# Designing a Minibinder for an RNA Pseudouridylate Synthase

The target was an RNA pseudouridylate synthase from Bacillota, possibly a single domain of it: MKFSYVADRRTKVKTFLKSHDVSKALLAKVKFKGGNIWVNGVEQNAIYLLDIGDVVTIEIPDEEGFESLKPIKHDLNIVYEDDNFLIINKPDGVASIPSILHSNTMANFVKNYYLEQDYPNKQVHIVTRLDKDTSGLMLFAKHGYAHARLDKQLQKK

The starting design was a helical minibinder of 91 residues: NNKKAKKKMKKLLKKAKKELLGAPNQQQVLMGIGIFMQEAIKIMKGMSKKDKKKAKKEAVDIAIEAMKAHDFSDKEIKEQSDGLRKELKKQ

A model of the two together, with the target as the first chain:
């Protein structure tokens, strides 16, 4: 999955990407684990010096997720979805994540949905959990970059 | 049989430790522990009472190690581990 930003100052790629919530750990995945960095369509490294107006593109590598998270087919009340986020209205009586007590959870249903959509990123990122007996909106990130940005926003409040 | 179940359990414990220590945040650790425990319980059905008791302790120890590595508080770790022990005792 690719994300593009326009440099607003003269700085190194890594410094610029950090200001866009690309952590050192995420940058390492982009560099060494199947991602990439381009500046104006040309592959570049993290120490490349940007000029104002340069277009920086990063490719976030696909995630496999937990292999043992069983995909389970179930209707989902999807309220919103884009490339970064998935918002589902959870019914009461359904747990958010697997446990010893709960096997058919929102995480399992979302895993199946990702497989049915043939999404390349298969990691289920639960951003907000709800108690089993609570109904309401659950927020999922569709990749680790979106998850990290959302976690920062939630911590501000 | 017990021998096959023990081999599967040893393999699962090794895999779970690696995956949980490598999880990116606390939410993914909790989800990973839940998945791990579900798989462990399936394998325990084929184990002797003695080996099952040992496997339960090892599974809880791995969950504790993962939570410590992800900066869970002592209170959170105790609550989670006590809950796991209580539910595993029923198995």
């Amino acid at each position: 999955m690719k994300f593009s930003y326009v440099a607003d100052r003269r700085t190194k790629v890594k410094t610029f990407l950090k200001s866009h919530d690309v952590s050192k750990a995420l940058l390492a995945k982009v560099k060494f684990k199947g991602g990439n960095i381009w500046v104006n369509g040309v592959e570049q490294n993290a120490i490349y010096l940007l000029d104002i107006g340069d277009v920086v593109t990063i490719e976030i590598p696909d995630e496999e997720g937990f292999e043992s998270l069983k995909p389970i087919k179930h209707d989902l009340n999807i309220v919103y979805e884009d490339d970064n986020f998935l918002i589902i209205n959870k019914p009461d009586g359904v747990a958010s994540i697997p446990s010893i007590l709960h096997s058919n959870t929102m995480a399992n249903f979302v895993k199946n949905y990702y497989l049915e959509q043939d999404y390349p990123n298969k990691q289920v990122h639960i951003v907000t959990r709800l108690d089993k007996d609570t109904s309401g909106l659950m927020l999922f990130a569709k990749h680790g970059y979106a998850h990290a940005r959302l976690d920062k926003q939630l911590q501000k409040k | 049989n017990n021998k096959k179940a023990k081999k599967k359990m040893k393999k699962l414990l090794k895999k779970a430790k690696k995956e949980l220590l490598g999880a990116p945040n606390q939410q993914q650790v909790l989800m990973g522990i839940g998945i791990f425990m579900q798989e462990a319980i399936k394998i325990m059905k084929g184990m002797s009472k003695k080996d099952k008791k040992k496997a339960k302790k090892e599974a809880v120890d791995i969950a504790i190690e993962a939570m410590k590595a992800h900066d869970f508080s002592d209170k959170e770790i105790k609550e989670q581990s006590d809950g796991l022990r209580k539910e595993l005792k029923k198995q």

The site on the target consisted mostly of loops: Phe66 to Leu69, Ile97 to Ser103, and Gln123 to Arg129, with Ala107, His147 and Asp151 on nearby helices. The binder presented mainly its second helix to this surface, along with parts of its first and fourth.

All structures and binding effects described here were computed, not measured. Each design was made from, and compared with, the best design up to that point, called the parent.

## The central helix and the Ile100 loop

The first design combined Met31→Leu and Leu88→Gln. The binder's Met31, in helix 2, had rested against the target's Phe66, Ile97 and Val124, while Leu88, in helix 4, had lain against the target's Ile100. The predicted binding verdict on the pair was favorable, and this design became the parent.

Leu31 kept Phe66 and Ile97 and reached the target's Pro98 and Ile126 in place of Val124. Gln88 only grazed Ile100, but the binder's Gln91 now met that residue, and its Gln38 settled against Pro98. A salt bridge from binder Lys15 to target Glu67 was lost. Branched leucine may have fitted the nonpolar patch better than flexible methionine, although neither change was tested alone.

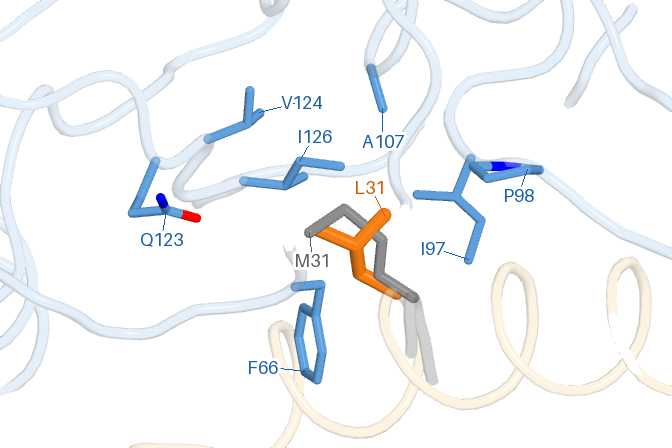
Met31→Leu among target residues Phe66, Ile97, Pro98 and Ile126, with the old side chain gray, the new one orange and the target's residues blue. These views use one predicted model apiece and draw its polar contacts as dashes; the description keeps to bonds found in a majority of the models.

Glu87→Lys reversed a charge in helix 4, where the glutamate had leaned on the target's Ile100 and Leu101. In the prediction, this change was a heavy loser for binding. Lys87 found no lasting contact with the target, and the binder's Gln91 also left Ile100. Binder Lys15 regained target Glu67 and hydrogen-bonded to Ser68, without making up the difference. A positive charge may have been unwelcome at the lysine-rich end of this helix, loosening its hold on the loop.

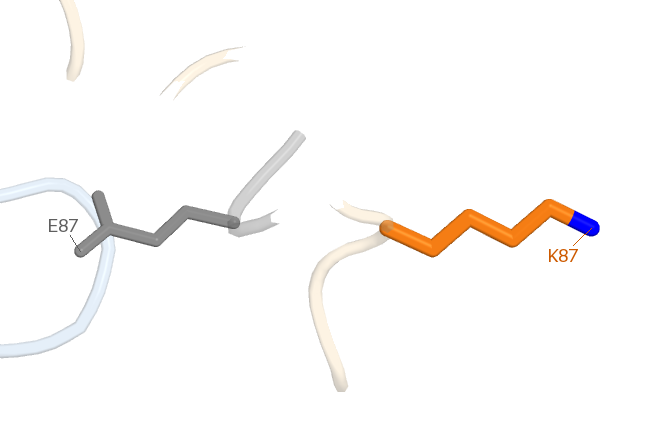
Glu87→Lys, with the parent laid onto the new pose.

The next design carried Gln28→His and Met37→Leu, both in helix 2. Gln28 had hydrogen-bonded to the backbone of the target's Val124 and Ile126 and touched His125, while Met37 had contacted the target's Ile100. This variant's predicted engagement with the target faded sharply.

His28 gave up the backbone bonds, bonding instead to the target's Gln123 and lying against it and His125. Leu37 still met Ile100, and the Lys15 salt bridge returned. The larger rearrangement was at position 28, suggesting that a rigid ring fitted poorly there, but the leucine could have shared the blame.

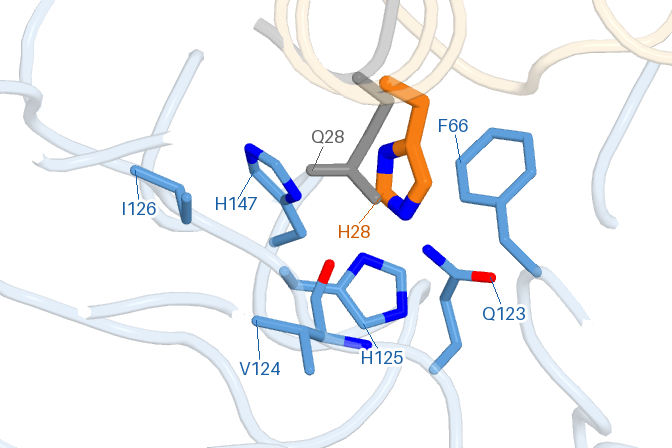
Gln28→His beside the target's Gln123, Val124, His125 and Ile126.

Leu31→Ala was then paired with Gln88→Leu, which restored the starting residue at that position. Leu31 had been nestled among the target's Phe66, Ile97, Pro98 and Ile126, whereas Gln88 had only brushed its Ile100. The computed verdict was strongly unfavorable.

Leu88 recovered its contact with Ile100, but Ala31 scarcely reached Ile97 and Pro98. The binder's Gln38 lost the target's Pro98 and Ser103, and binder Glu39 lost a hydrogen bond to target Ser68. Binder Glu19 bonded to Ser68 instead, at the price of approaching the like charge of target Glu67. Since Leu88 had been present in the starting design, the likelier cause was the hollow left by alanine, though the pairing left this unproven.

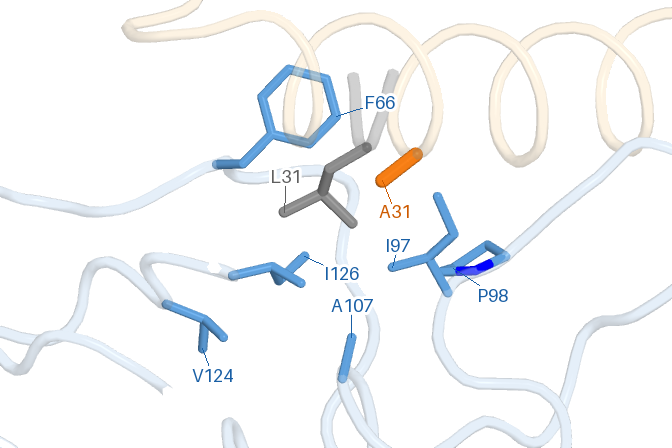
Leu31→Ala facing the target's Phe66, Ile97, Pro98 and Ile126.

## Helix 2 and its flanking target loops

Gln28→Asn shortened the binder side chain that had bonded to the backbone of the target's Val124 and Ile126. The change was predicted to be neutral for binding, and the parent was retained. Asn28 formed hydrogen bonds with the target's Gln123 and His125, while binder Lys15 engaged target Glu67 and Ser68. The original backbone bonds thus appeared replaceable, provided that a compact amide could find other partners.

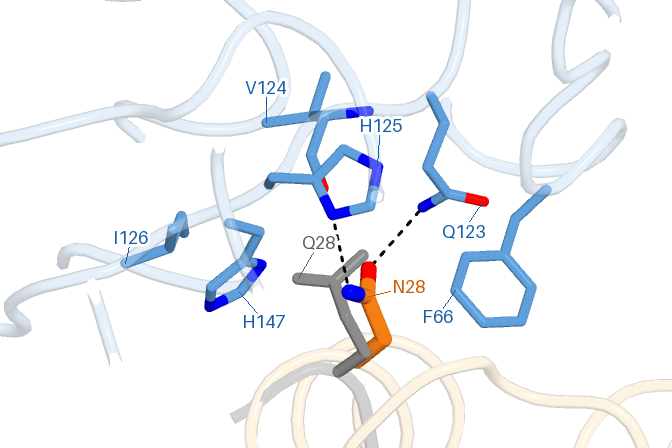
Gln28→Asn next to the target's Gln123, Val124, His125 and Ile126.

Ile35→Trp enlarged a residue in the middle of helix 2 that had sat against the target's Phe66, Ser68 and Leu69. Modelled engagement with the target fell steeply. The binder could not be placed with confidence, so no new contacts could be assigned. The indole ring was probably too large for a space that had accommodated isoleucine.

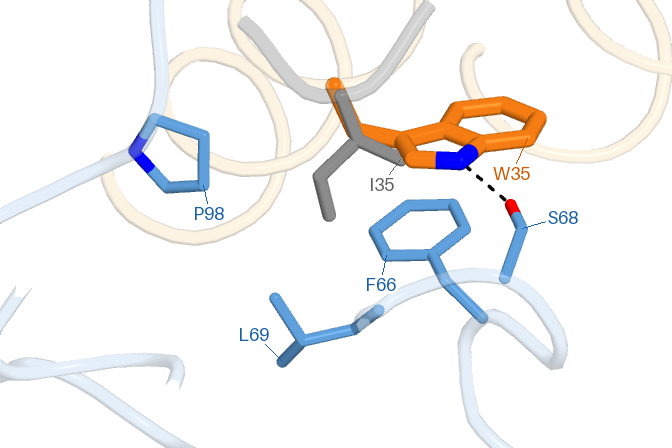
Ile35→Trp with the target's Phe66, Ser68, Leu69 and Pro98.

Gln27→Asn shortened an amide near the start of helix 2, where the glutamine had both hydrogen-bonded to and rested on the target's Arg129. The predicted verdict was favorable, and the change was carried into a new parent.

Asn27 preserved both interactions and added hydrogen bonds to the backbone of the target's Ile126 and Val127. The binder's Leu30 also came against Arg129, although its Gln38 slipped from the target's Pro98. Removing a methylene group seemingly placed the amide at a good distance from the loop backbone, with less flexibility to surrender on binding.

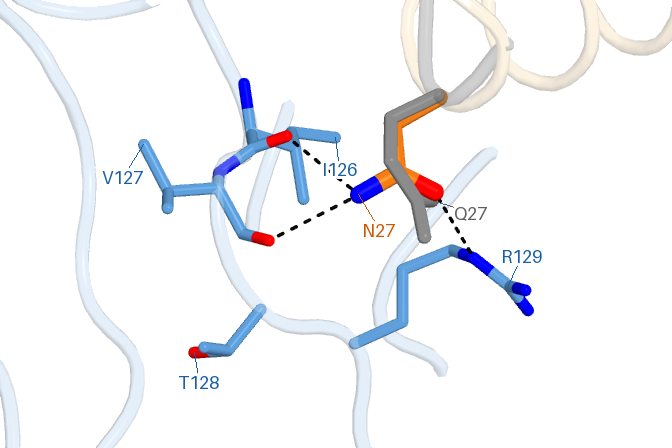
Gln27→Asn along the target's Ile126, Val127, Thr128 and Arg129.

The following design joined Leu31→Glu with Glu87→Asn. Leu31 had occupied the target's patch of Phe66, Ile97, Pro98 and Ile126, and Glu87 had touched its Ile100 and Leu101. The pair was a predicted loser for binding.

Asn87 maintained the old contacts. Glu31 touched the target's Phe66 and Ala107 but abandoned the rest of the patch. Nearby, binder Gln28 lost its bond to target Ile126 and its contact with His147, and binder Leu30 left target Arg129. Burying a carboxylate among nonpolar groups is costly, which made Glu31 the more plausible cause, though it was not tested separately.

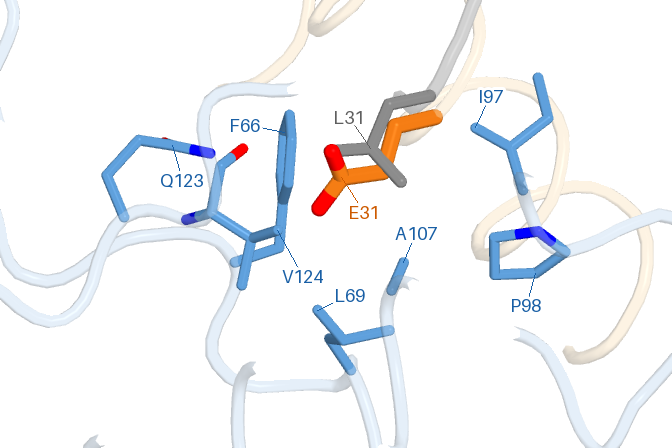
Leu31→Glu near the target's Phe66, Ile97, Pro98 and Ala107.

## The edges of the interface

Ala23→Gln lengthened a residue in the binder loop preceding helix 2, where alanine had made no persistent contact with the target. Predicted engagement intensified, and this design became the parent. Gln23 lay against the target's Phe66, and binder Asn27 gained close contact with target Ile126. Glutamine was apparently long enough to cover part of the aromatic ring, while its polar tip suited a partly exposed position.

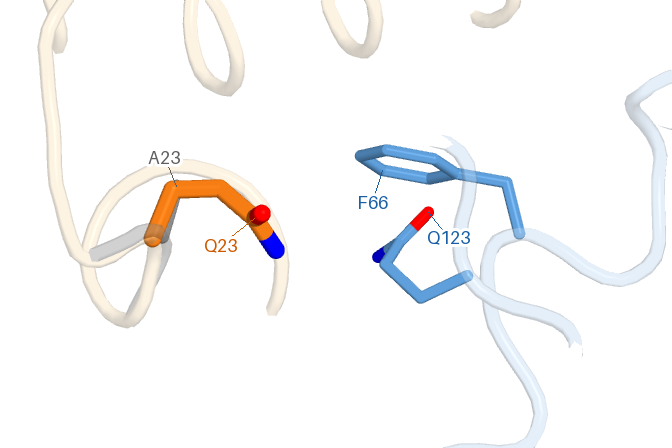
Ala23→Gln near the target's Phe66 and Gln123.

Glu87→Gln and Lys90→Ser together removed opposite charges from helix 4. Glu87 had met the target's Ile100 and Leu101, and Lys90 had met Leu101. The computed verdict was neutral, so neither change was kept. Gln87 held the same contacts as glutamate, whereas Ser90 hardly reached Leu101. A negative charge at position 87 therefore seemed dispensable, at least when Lys90 was removed with it.

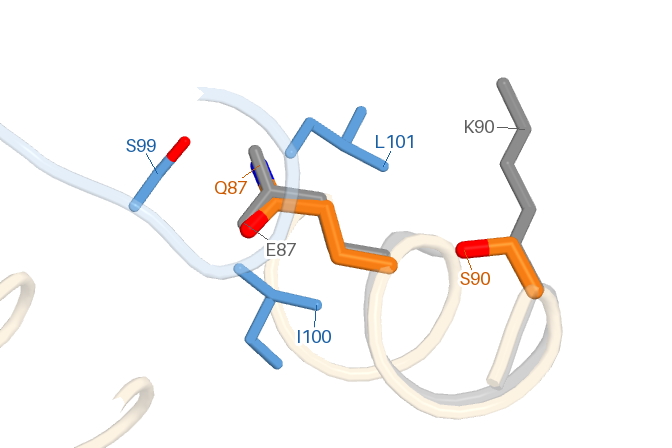
Glu87→Gln and Lys90→Ser beside the target's Ser99, Ile100 and Leu101.

Glu39→Gln removed a charge from helix 2, at a residue that had touched and hydrogen-bonded to the target's Ser68. This change was predicted to be neutral for binding, and the parent stood. Gln39 reproduced both interactions. A serine hydroxyl can pair with an amide or a carboxylate, which probably explained the indifference.

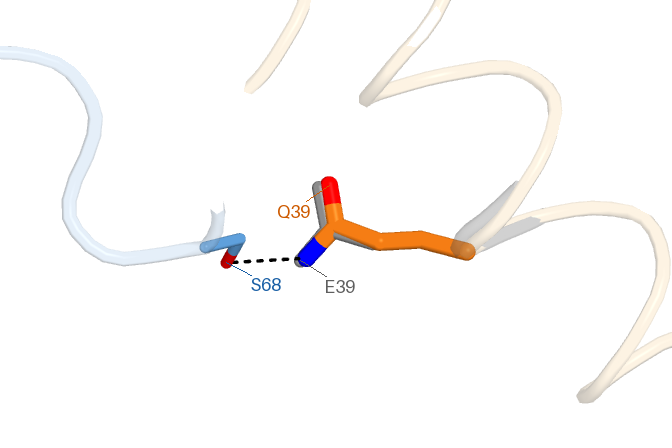
Glu39→Gln opposite the target's Ser68.

Glu87→Pro again replaced the helix 4 residue that lay on the target's Ile100 and Leu101. The variant's modelled engagement weakened. Pro87 made only glancing contact with Leu101, and the binder's Lys90 and Gln91 came away from the same loop. Even binder Leu31 lost target Ile126. Proline cannot donate the backbone hydrogen bond that a helix needs, so it may have distorted the end of helix 4.

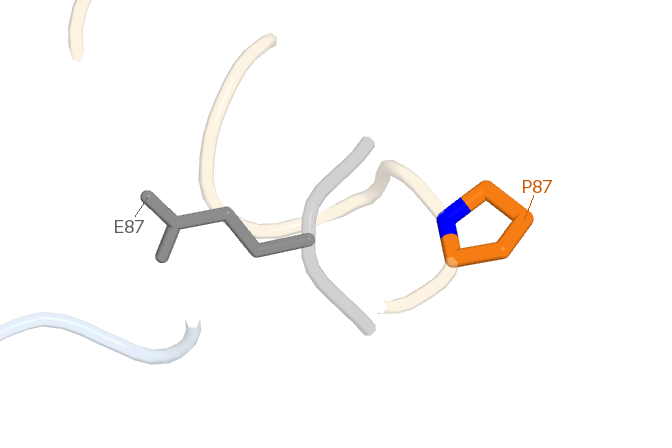
Glu87→Pro, with the parent laid onto the new pose.

## Around Phe66, Arg129 and His147

Glu19→Tyr put an aromatic residue in helix 1, where the parent's glutamate had rested on the target's Phe66. The predicted verdict was strongly unfavorable. Tyr19 still touched Phe66, but the binder's Gln23 and Leu31 both lost it. The tyrosine appeared to claim the ring at the expense of its neighbors.

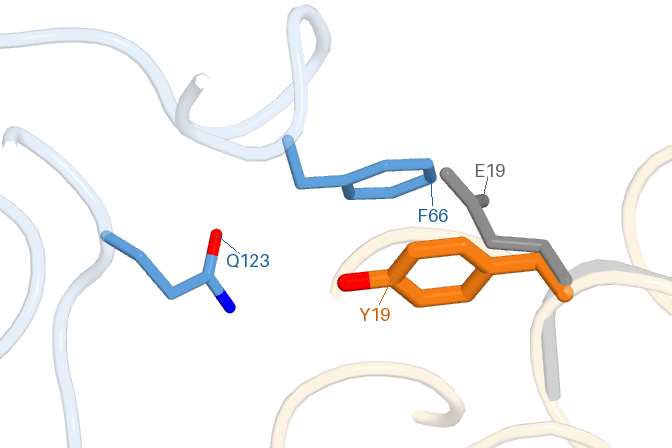
Glu19→Tyr near the target's Phe66 and Gln123.

Asn27→Tyr replaced the binder amide that had hydrogen-bonded to the target's Arg129 and to the backbone of Ile126 and Val127. This was a loser for binding in the prediction. Tyr27 lay against the same residues without hydrogen-bonding to them, and binder Leu30 lost Arg129. A new bond from binder Asn25 to target Asp151 did not compensate. Simply covering this loop seemed to be worth less than satisfying its polar groups.

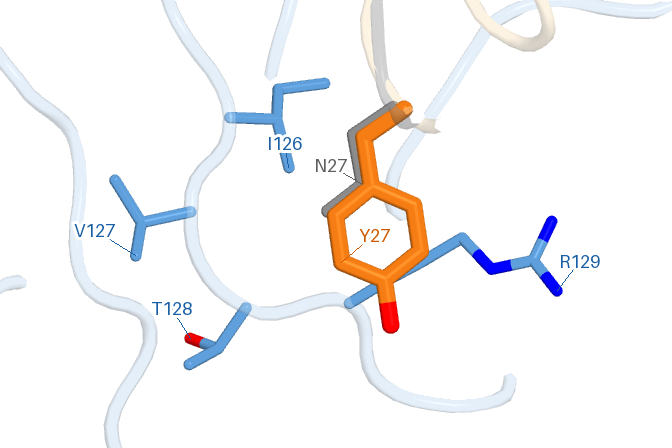
Asn27→Tyr along the target's Ile126, Val127, Thr128 and Arg129.

Glu19→Ile offered the target's Phe66 an aliphatic partner in place of the glutamate that had touched it. Predicted engagement declined. Ile19 retained the contact, and binder Asn25 gained a hydrogen bond to target Asp151, so the contacts did not explain the result. Together with tyrosine, isoleucine suggested that a more hydrophobic residue was no advantage here.

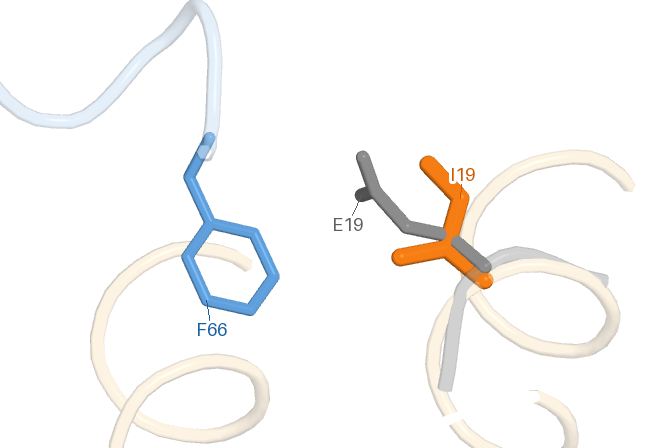
Glu19→Ile beside the target's Phe66.

Gln28→Trp introduced a large ring where the binder's glutamine had bonded to the backbone of the target's Val124 and Ile126 and, in this parent, touched His147. The computed verdict was strongly unfavorable. Trp28 lay against the target's Phe66, Gln123 and His125 without hydrogen bonds, and binder Glu19 lost Phe66. Asparagine had been tolerated, while both designs with a ring here fared badly, so the position seemed to need a slim polar side chain.

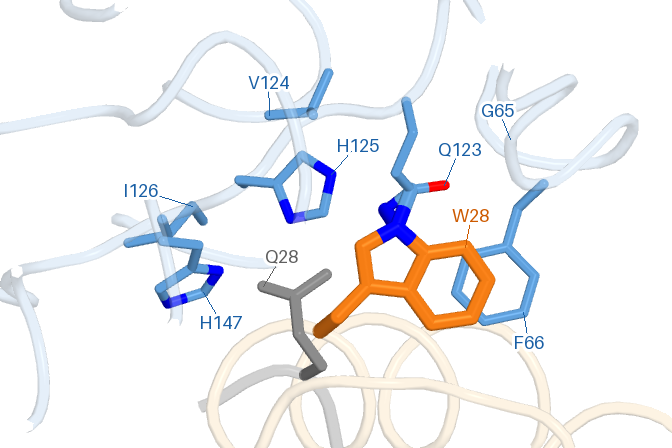
Gln28→Trp among the target's Phe66, Gln123, Val124, His125, Ile126 and His147.

Asn25→Arg changed a binder loop residue that had touched and hydrogen-bonded to the target's His147. It was predicted to be neutral for binding and was not retained. Arg25 lay along the target's His147 and Ala148, with no salt bridge to nearby Asp151. The broader contact may have roughly offset the lost hydrogen bond.

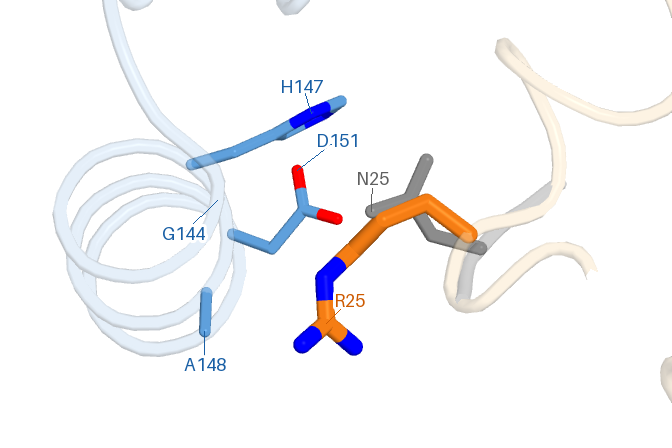
Asn25→Arg near the target's Gly144, His147, Ala148 and Asp151.

## What the target asks of a binder

The best design carried Ala23→Gln, Gln27→Asn, Met31→Leu and Leu88→Gln. It had a confidently modelled interface and was predicted to bind far better than the starting design.

Its sequence was: NNKKAKKKMKKLLKKAKKELLGQPNQNQVLLGIGIFMQEAIKIMKGMSKKDKKKAKKEAVDIAIEAMKAHDFSDKEIKEQSDGLRKEQKKQ

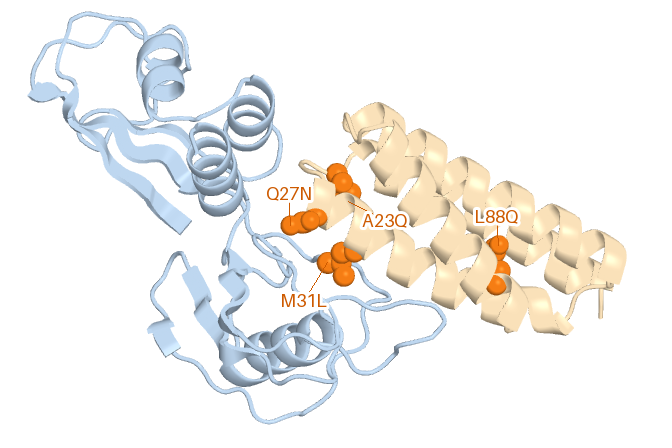
The whole final complex, with the target pale blue, the binder pale orange and the side chains that differ from the start as orange spheres.

The predictions favored a nonpolar core of moderate size on helix 2, with binder Leu31 and Ile35 against the target surface formed by Phe66, Leu69, Ile97 and Pro98. Tryptophan at 35 was disfavored, as were the paired designs that put alanine or glutamate at 31. Beside this core, the target's loop from Gln123 to Arg129 was best served by amides: asparagine at binder position 27, and glutamine or asparagine at 28. Aromatic rings fared poorly at both.

At the rim, the predictions favored binder Gln23 against the target's Phe66, and glutamate over tyrosine or isoleucine at 19. The target's Ile100 loop was held by binder Met37, Gln38 and Ile41, the last two never varied, together with the end of helix 4. There, position 87 accepted glutamate or, alongside Ser90, glutamine, while lysine and proline were best avoided. Positions 25 and 39 tolerated the polar alternatives tried, and the salt bridge from binder Lys15 to target Glu67 was not needed for the best predicted binding.